The target is an HNH nuclease domain-containing protein from Flammeovirga, possibly a single domain of it.

Target sequence: MNKQQQDIAWNKLKPLGKKDPFLWRQDQCGAAIYRYSYGKTTAFGWEVDHIYPKGLQGNITKKAVNGINNSYNLIAMHWKNNKSKSINYPSFNSAVTYDSKKRANVNSNKNFTVNILVQVILRLIFGI

Starting nanobody, numbered sequentially along the chain: QVQLVETGGGLVQTGGSLRLSCKASGRTFSPPYIGWFRQAPGKERDFVAKILLMLGTTTYADSVKGRFTISRDNASNMVYLLMNNLKPEDTAVYYCAANGGFYGTLTKARYVMYWGQGTQVTVSS

Modelled complex:
Amino acid sequence: MNKQQQDIAWNKLKPLGKKDPFLWRQDQCGAAIYRYSYGKTTAFGWEVDHIYPKGLQGNITKKAVNGINNSYNLIAMHWKNNKSKSINYPSFNSAVTYDSKKRANVNSNKNFTVNILVQVILRLIFGI
Amino acid sequence: QVQLVETGGGLVQTGGSLRLSCKASGRTFSPPYIGWFRQAPGKERDFVAKILLMLGTTTYADSVKGRFTISRDNASNMVYLLMNNLKPEDTAVYYCAANGGFYGTLTKARYVMYWGQGTQVTVSS
């Protein structure tokens, strides 16, 4: 993912508490991610996730700008949570979440569902 | 990078109306929400209204519901705030605001990623 796509994906997330939102965000599962750990398999490493998974792109019936990489389909995610998500849509299980007392990501296994408005938008742009 | 430019502020009498405009520009992804906050003297920036650009869905603060209308023109990248039946307590600097996604709310100033410069609205009695 290029820098523009990384910026788009990063900016979709809420800040991690009161920390600098350029440096720290919290993914949908609650895991902390660090801006400069992009593409690293480290404690705060993250990737650009396809909200509608790339493995399911065969279900897409409409051409969207940039295809599966359409800006509405990109979000930053902790690499372990992204691996746990796999090709599951619209629901998936977490692998890690942030523990503020330990100031670290810890193991988690909770079910999460893509925000309903995101699901509506992706249905419109992808025809799914 | 999103740039937001507000216009339309001014002085108006109680019971009057104003329409604020926000021009959104940038070479990248348009934010899913654009909204308005206001800051009265000595107060924090408070949420006023937001609109989901793709679907047109609107949300209002209770204090302005029924008096203010947010709308959009996607062809011109404009968002408008029509303010009717203005009261002295509506006096504030009004800011256009945007965030980058759906998982933070555009109803809290701390989640705002992009601010406009602000436009003054003064409601005289």

All structures and outcomes below are computational predictions, judged at the binding interface rather than measured.

## Round 1: Position 103

Phenylalanine in place of the nanobody's Tyr103 is a predicted setback. This CDR3 tyrosine rests against the target's Gln28, Ile75 and Asn115, while the variant cannot be placed reliably on the target. Only a hydroxyl is removed, which suggests that this partly polar site suits a ring with a polar tip.

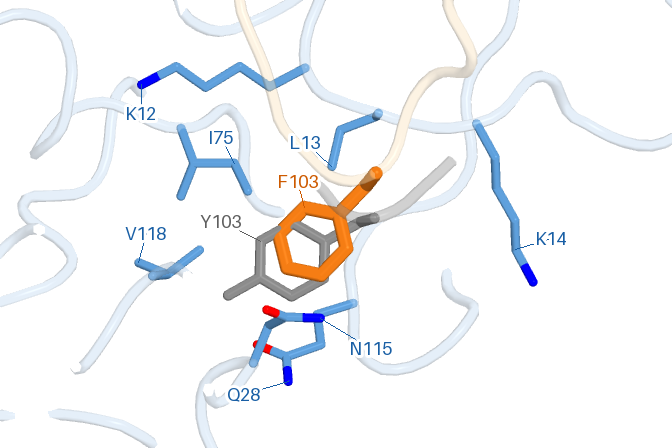
Phenylalanine in place of Tyr103 near target Gln28, Ile75 and Asn115, with the old side chain gray, the new one orange and target residues blue. In every panel, a dashed line is a polar contact in that particular model; some don't hold up in repeat predictions, and the text doesn't count them.

## Round 2: Position 101

With serine in place of Gly101, predicted binding worsens. The glycine only grazes the target's Asn11 and Lys12, yet the variant has no dependable bound structure. Glycine fits tight spaces and unusual backbone angles, and the loop may need either property here.

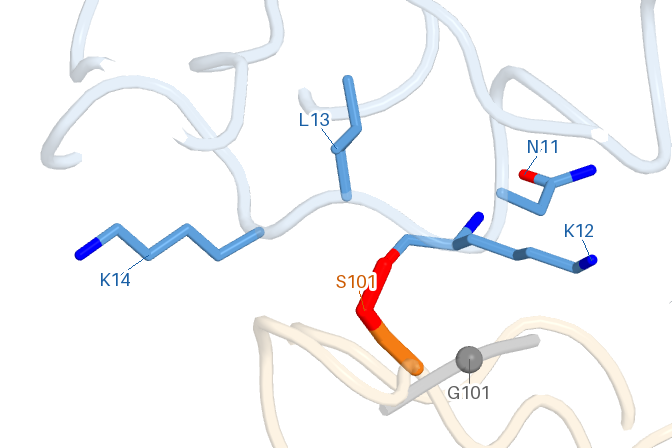
Serine in place of Gly101, beside target Asn11 and Lys12.

## Round 3: Positions 32, 100, 102 and 111

A variant with phenylalanine in place of Pro32, aspartate in place of Gly100, tryptophan in place of Phe102 and proline in place of Tyr111 is predicted to bind worse. In the current lead, Phe102 meets the target's Tyr72, Leu117 and Val118, and Tyr111 meets its Lys14 and Pro15. The other two positions make only glancing contact. The variant's placement is uncertain, and no single mutation can be blamed.

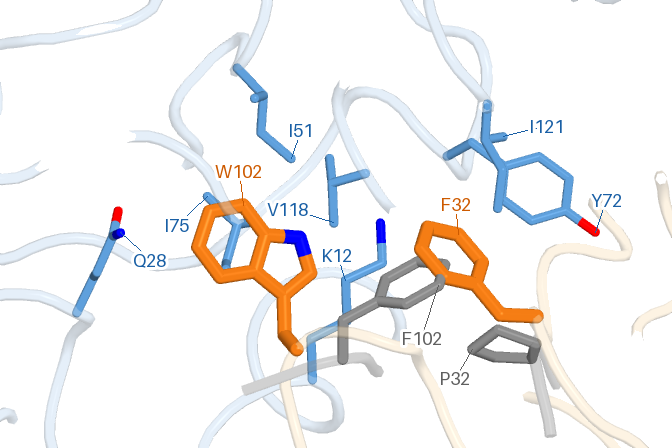
Tryptophan in place of Phe102 and phenylalanine in place of Pro32, with target Tyr72, Val118 and Ile121.

## Round 4: Position 102

With proline in place of Phe102, the nanobody is expected to lose affinity. The aromatic ring covers the target's hydrophobic Tyr72, Leu117 and Val118, and no convincing complex emerges without it. In this design, the much smaller proline may leave too much of that patch uncovered.

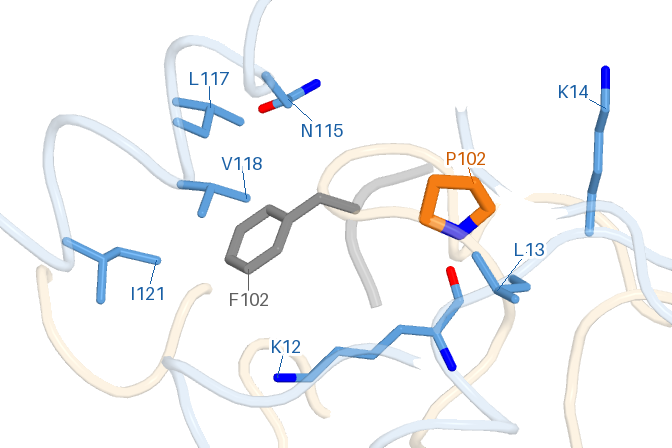
Proline in place of Phe102, near target Leu117 and Val118.

## Round 5: Position 113

Valine in place of Met113 makes a stronger predicted binder, which becomes the current lead. Methionine reaches the target's Pro21 and Arg25, whereas valine sits against its Asn11. The nanobody's Tyr103 also gains contact with target Leu13. The short, branched side chain may let CDR3 settle more snugly.

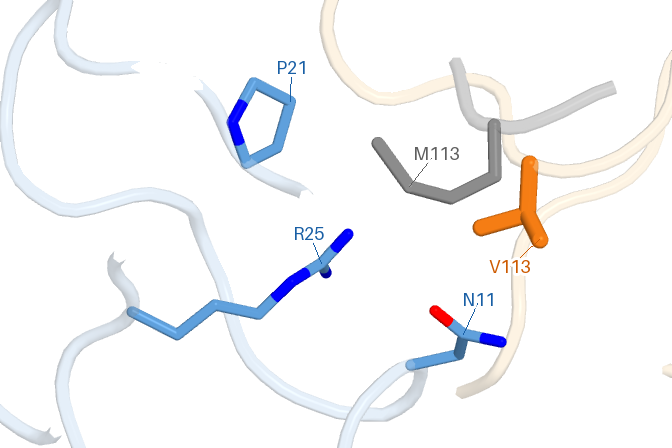
Valine in place of Met113, with target Asn11, Pro21 and Arg25.

## Round 6: Positions 31, 102, 103 and 105

Here isoleucine in place of both Pro31 and Phe102, phenylalanine in place of Tyr103 and serine in place of Thr105 sharply lower predicted binding. The variant finds no reliable pose. Pro31 and Thr105 offer little contact, but Phe102 covers target Leu117, Val118 and Ile121, and Tyr103 hydrogen-bonds to the backbone of target Lys14 and Asn115. The mutation at 103 is a suspect, given round 1, though it is not isolated here.

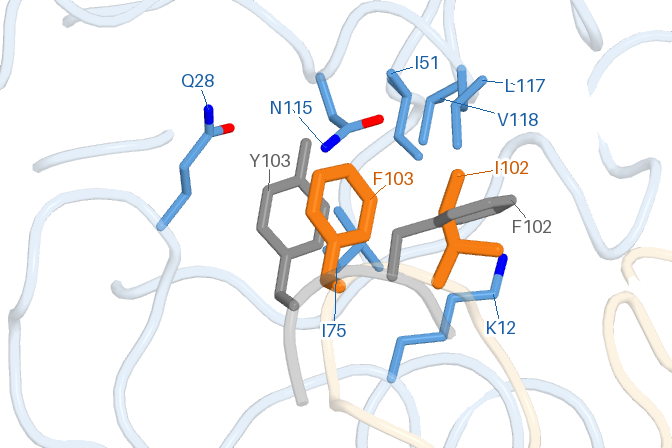
Phenylalanine in place of Tyr103 and isoleucine in place of Phe102, near target Ile75, Asn115 and Val118.

## Round 7: Position 29

Aspartate in place of Phe29, in CDR1, is predicted to be a neutral change. The ring lies against the target's Ile8, Lys12, Ser71 and Tyr72, while the aspartate instead hydrogen-bonds through its backbone to Ser71. The nanobody's Ser30 loses a hydrogen bond to target Tyr72, but Arg27 and Met54 pick up target Gln4 and Ile125, respectively. Gains and losses appear to cancel, and the current lead stays.

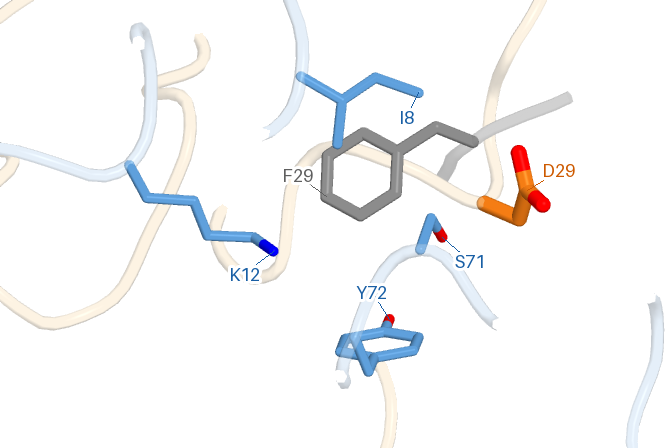
Aspartate in place of Phe29, with target Ile8, Lys12, Ser71 and Tyr72.

## Round 8: Positions 54, 102, 104 and 114

With valine in place of both Met54 and Phe102, methionine in place of Gly104 and asparagine in place of Tyr114, modelled binding worsens greatly. The valines lose target Leu124 and Ile121, respectively, and position 114 loses its faint touch on target Asn11. Met104 reaches target Leu13 and Lys14, but the nanobody's Tyr103 gives up Leu13 and its hydrogen bond to target Asn115. New contacts may be a poor bargain when they unsettle a well-seated neighbor.

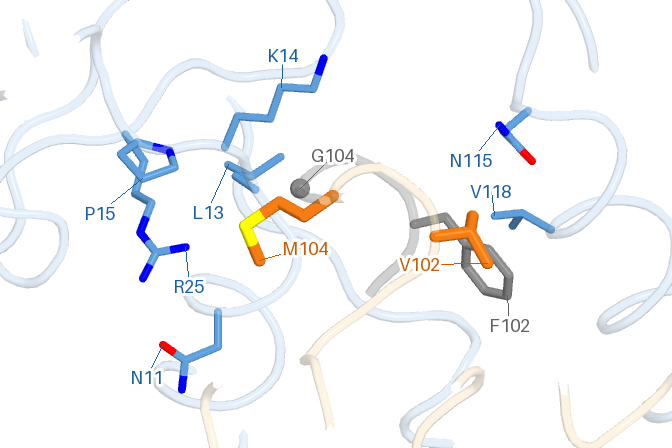
Valine in place of Phe102 and methionine in place of Gly104, with target Leu13, Lys14, Asn115 and Val118.

## Round 9: Positions 29 to 32

The variant with aspartate in place of Phe29, glycine in place of Ser30, isoleucine in place of Pro31 and tyrosine in place of Pro32 is predicted to bind better. All four are carried into the current lead.

Pro32 has no lasting contact, whereas Tyr32 nestles among the target's Lys12, Tyr72, Val118 and Ile121 and hydrogen-bonds to the Tyr72 backbone. Asp29 hydrogen-bonds to target Ser71. The nanobody's backbone bond to target Tyr72 moves from position 30 to Ile31, which has the amide hydrogen that proline lacks. Since Asp29 alone is neutral, the gain probably needs the other mutations, though their shares cannot be separated.

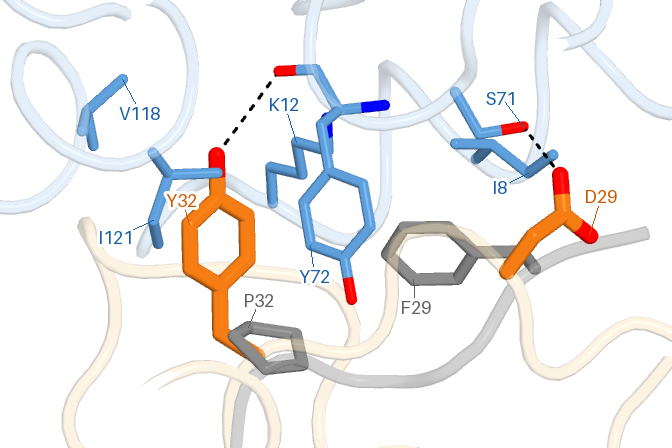
Aspartate in place of Phe29 and tyrosine in place of Pro32, with target Ser71, Tyr72, Val118 and Ile121.

## Round 10: Positions 29, 32, 33 and 101

With tyrosine in place of Asp29, tryptophan in place of Tyr32, histidine in place of Tyr33 and valine in place of Gly101, the nanobody is expected to lose much affinity. Tyr29 swaps target Ser71 for Gln4 and Ile8. Trp32 keeps target Tyr72 and Ile121 but loses Lys12 and Val118, His33 makes no lasting contact, and Val101 presses against target Lys12. The hydrogen bonds from positions 31 and 32 to target Tyr72 disappear, suggesting that the added bulk shifts CDR1.

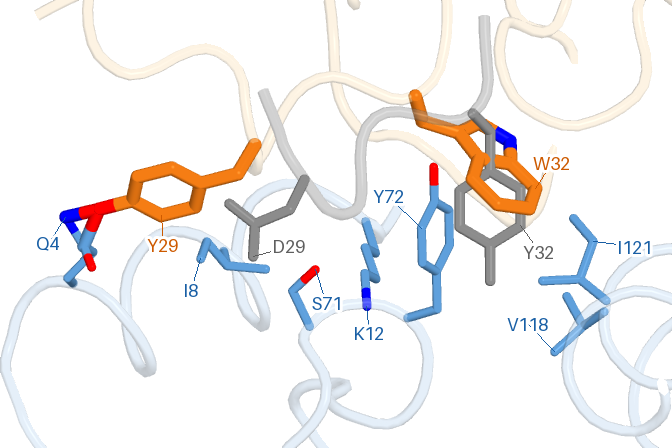
Tryptophan in place of Tyr32 and tyrosine in place of Asp29, with target Gln4, Ile8, Tyr72 and Ile121.

## Round 11: Position 33

Leucine in place of Tyr33 gives a weaker predicted binder. The tyrosine merely brushes target Leu117, so little is lost directly. Elsewhere, however, the nanobody's Ile31 and Tyr103 lose backbone hydrogen bonds to target Tyr72 and Lys12, respectively. Tyr33 may therefore help hold the loops in position.

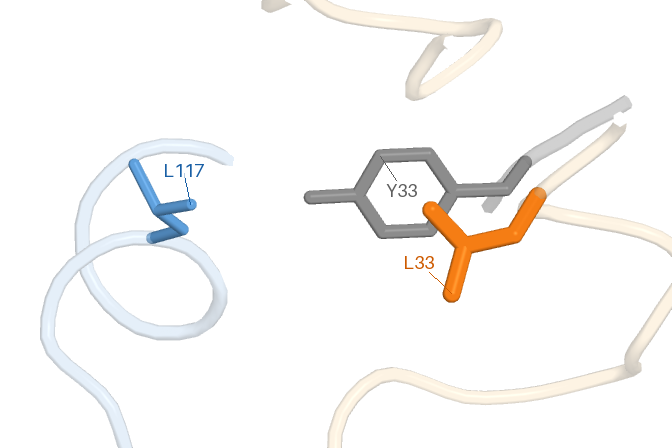
Leucine in place of Tyr33, near target Leu117.

## Round 12: Position 102

Here isoleucine in place of Phe102 keeps predicted binding steady, and the current lead is unchanged. Both side chains contact the target's Asn115, Leu117 and Val118. In this design, a nonpolar side chain seems sufficient without an aromatic ring.

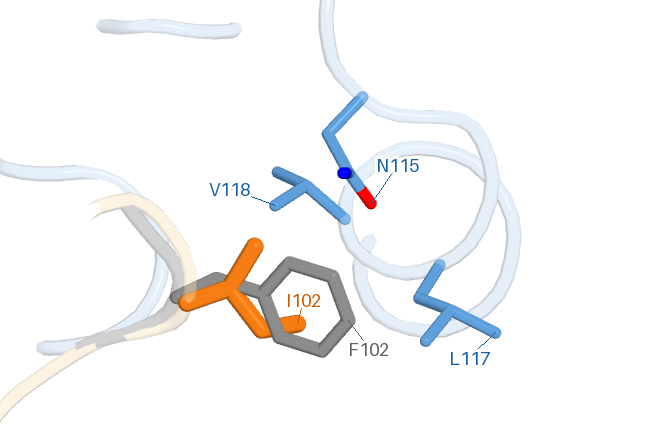
Isoleucine in place of Phe102, with target Asn115, Leu117 and Val118.

## Round 13: Position 102

Proline in place of Phe102 is a predicted improvement and joins the current lead. Proline keeps target Asn115 and Val118, while the nanobody's Tyr32 takes over Leu117. Tyr32 gives up target Lys12 and its hydrogen bond to Tyr72, and Tyr103 loses its backbone bond to Lys12, so contacts alone do not explain the gain.

The same mutation is unfavorable in round 4, before Val113 and the new CDR1. Plausibly, Tyr32 now covers the patch that once needed phenylalanine, leaving proline free to stiffen CDR3. A mutation's value depends on the design around it.

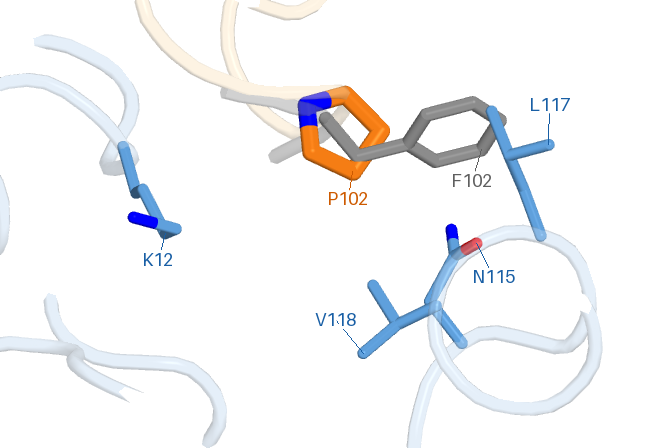
Proline in place of Phe102, with target Asn115, Leu117 and Val118.

## Round 14: Position 103

With glutamate in place of Tyr103, predicted binding worsens. Tyrosine contacts the target's Leu13, Gln28, Ile75, Asn115 and Val118 and hydrogen-bonds to the Asn115 backbone. Glutamate only skims target Lys14 and Asn115. Polarity apparently cannot substitute for a ring that fills the site.

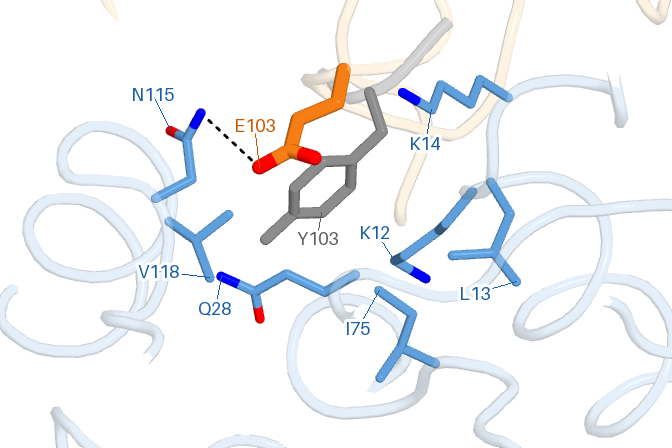
Glutamate in place of Tyr103, with target Leu13, Lys14, Ile75 and Asn115.

## Round 15: Position 101

The variant with valine in place of Gly101 is predicted to bind worse. Glycine lightly touches target Asn11 and Lys12, and valine just Lys12, a difference that explains little. With serine also unfavorable, the loop probably depends on glycine's small size or backbone freedom.

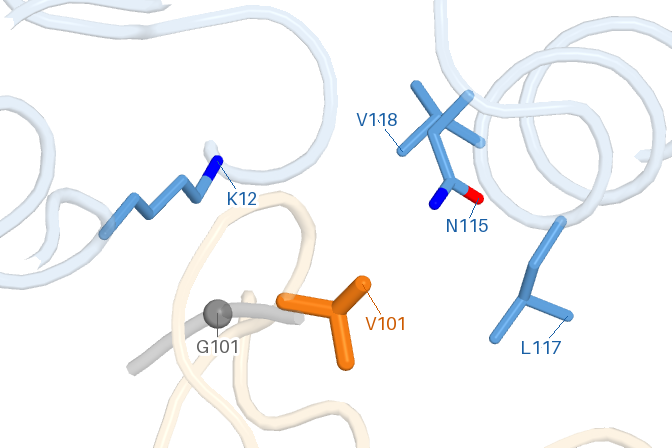
Valine in place of Gly101, near target Lys12.

## Round 16: Positions 52, 103, 110 and 113

With isoleucine in place of both Leu52 and Val113, histidine in place of Tyr103 and glutamate in place of Arg110, affinity is expected to fall. Ile52 retains target Leu117, but Ile113 only grazes target Asn11, and His103 loses nearly all of tyrosine's contacts. Glu110 lacks arginine's hydrogen bond to the target's Gly17 backbone, and the adjacent Tyr111 leaves target Pro15. Any of these losses could contribute.

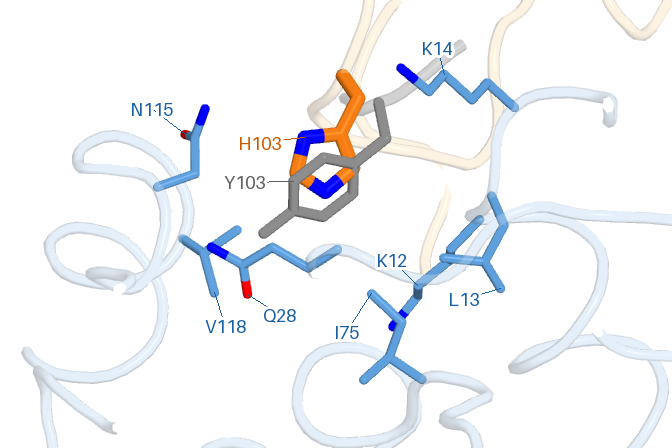
Histidine in place of Tyr103, with target Lys12, Ile75 and Asn115.

## Round 17: Positions 29, 30, 100 and 104

Asparagine in place of Asp29, tyrosine in place of Gly30, glutamine in place of Gly100 and aspartate in place of Gly104 make a far weaker predicted binder. Asp29 hydrogen-bonds to target Ser71, and the glycines lie lightly against the target's surface. The variant has no trustworthy pose, perhaps because side chains at the glycine positions crowd the interface or distort the loops.

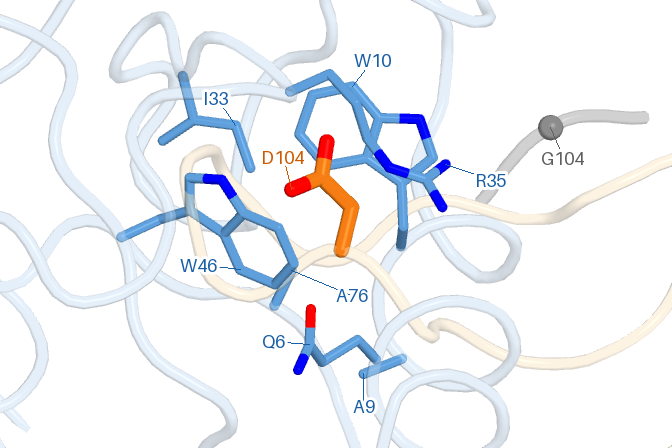
Aspartate in place of Gly104, with the variant overlaid on the earlier design's pose near target Ala9, Trp10 and Trp46.

## Round 18: Positions 27, 31, 55 and 103

Here glutamine in place of Arg27, arginine in place of Ile31 and tryptophan in place of both Leu55 and Tyr103 greatly lower predicted binding. In the current lead, Arg27 meets target Gln4, Ile31 bonds to target Tyr72, and Leu55 skims target Leu117, Val120 and Leu124. Tryptophan may fit Tyr103's site poorly, but without a credible complex the cause stays open.

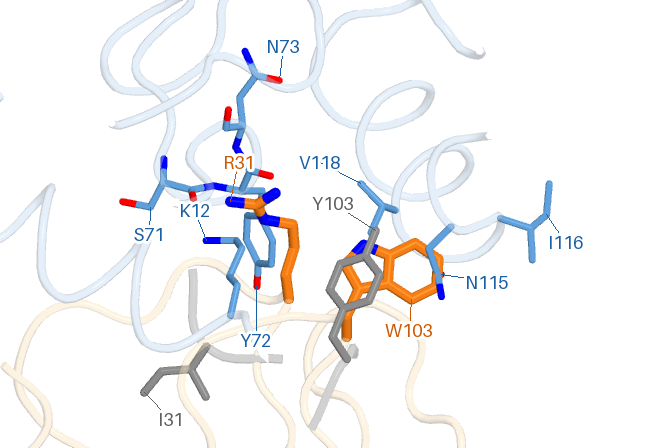
Tryptophan in place of Tyr103 and arginine in place of Ile31, overlaid on the earlier design's pose near target Tyr72 and Asn115.

## The resulting design

The best design comes from round 13 and carries Asp29, Gly30, Ile31, Tyr32, Pro102 and Val113. It is predicted to bind far better than the starting nanobody, with a confidently modelled interface.

Final sequence: QVQLVETGGGLVQTGGSLRLSCKASGRTDGIYYIGWFRQAPGKERDFVAKILLMLGTTTYADSVKGRFTISRDNASNMVYLLMNNLKPEDTAVYYCAANGGPYGTLTKARYVVYWGQGTQVTVSS

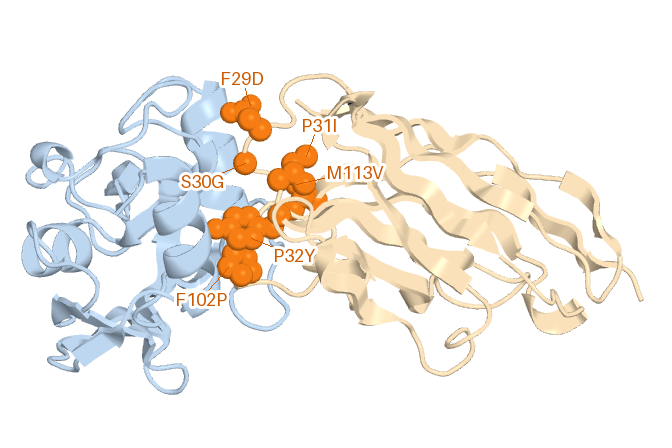
The whole final complex, with the target pale blue, the nanobody pale orange and side chains that differ from the start as orange spheres.

## What this target wants

The predictions favor nonpolar cover over the target's Tyr72, Leu117, Val118, Ile121 and Ile125, shared among the nanobody's Tyr32, Leu52, Met54 and Pro102. Compact proline is favored at 102 only in the later design, which has Tyr32. At 103 they favor tyrosine, whose ring and hydroxyl suit the mixed site around target Leu13, Gln28, Ile75 and Asn115.

Around this core, Asp29, the Ile31 backbone and Arg110 hydrogen-bond to target Ser71, Tyr72 and Gly17, respectively, while a short, branched Val113 meets target Asn11. The predictions argue against replacing Tyr103, Gly101 or Tyr33, even though the last two scarcely contact the target. Adding bulk at the other interface glycines also looks risky, though it is tested only alongside other mutations.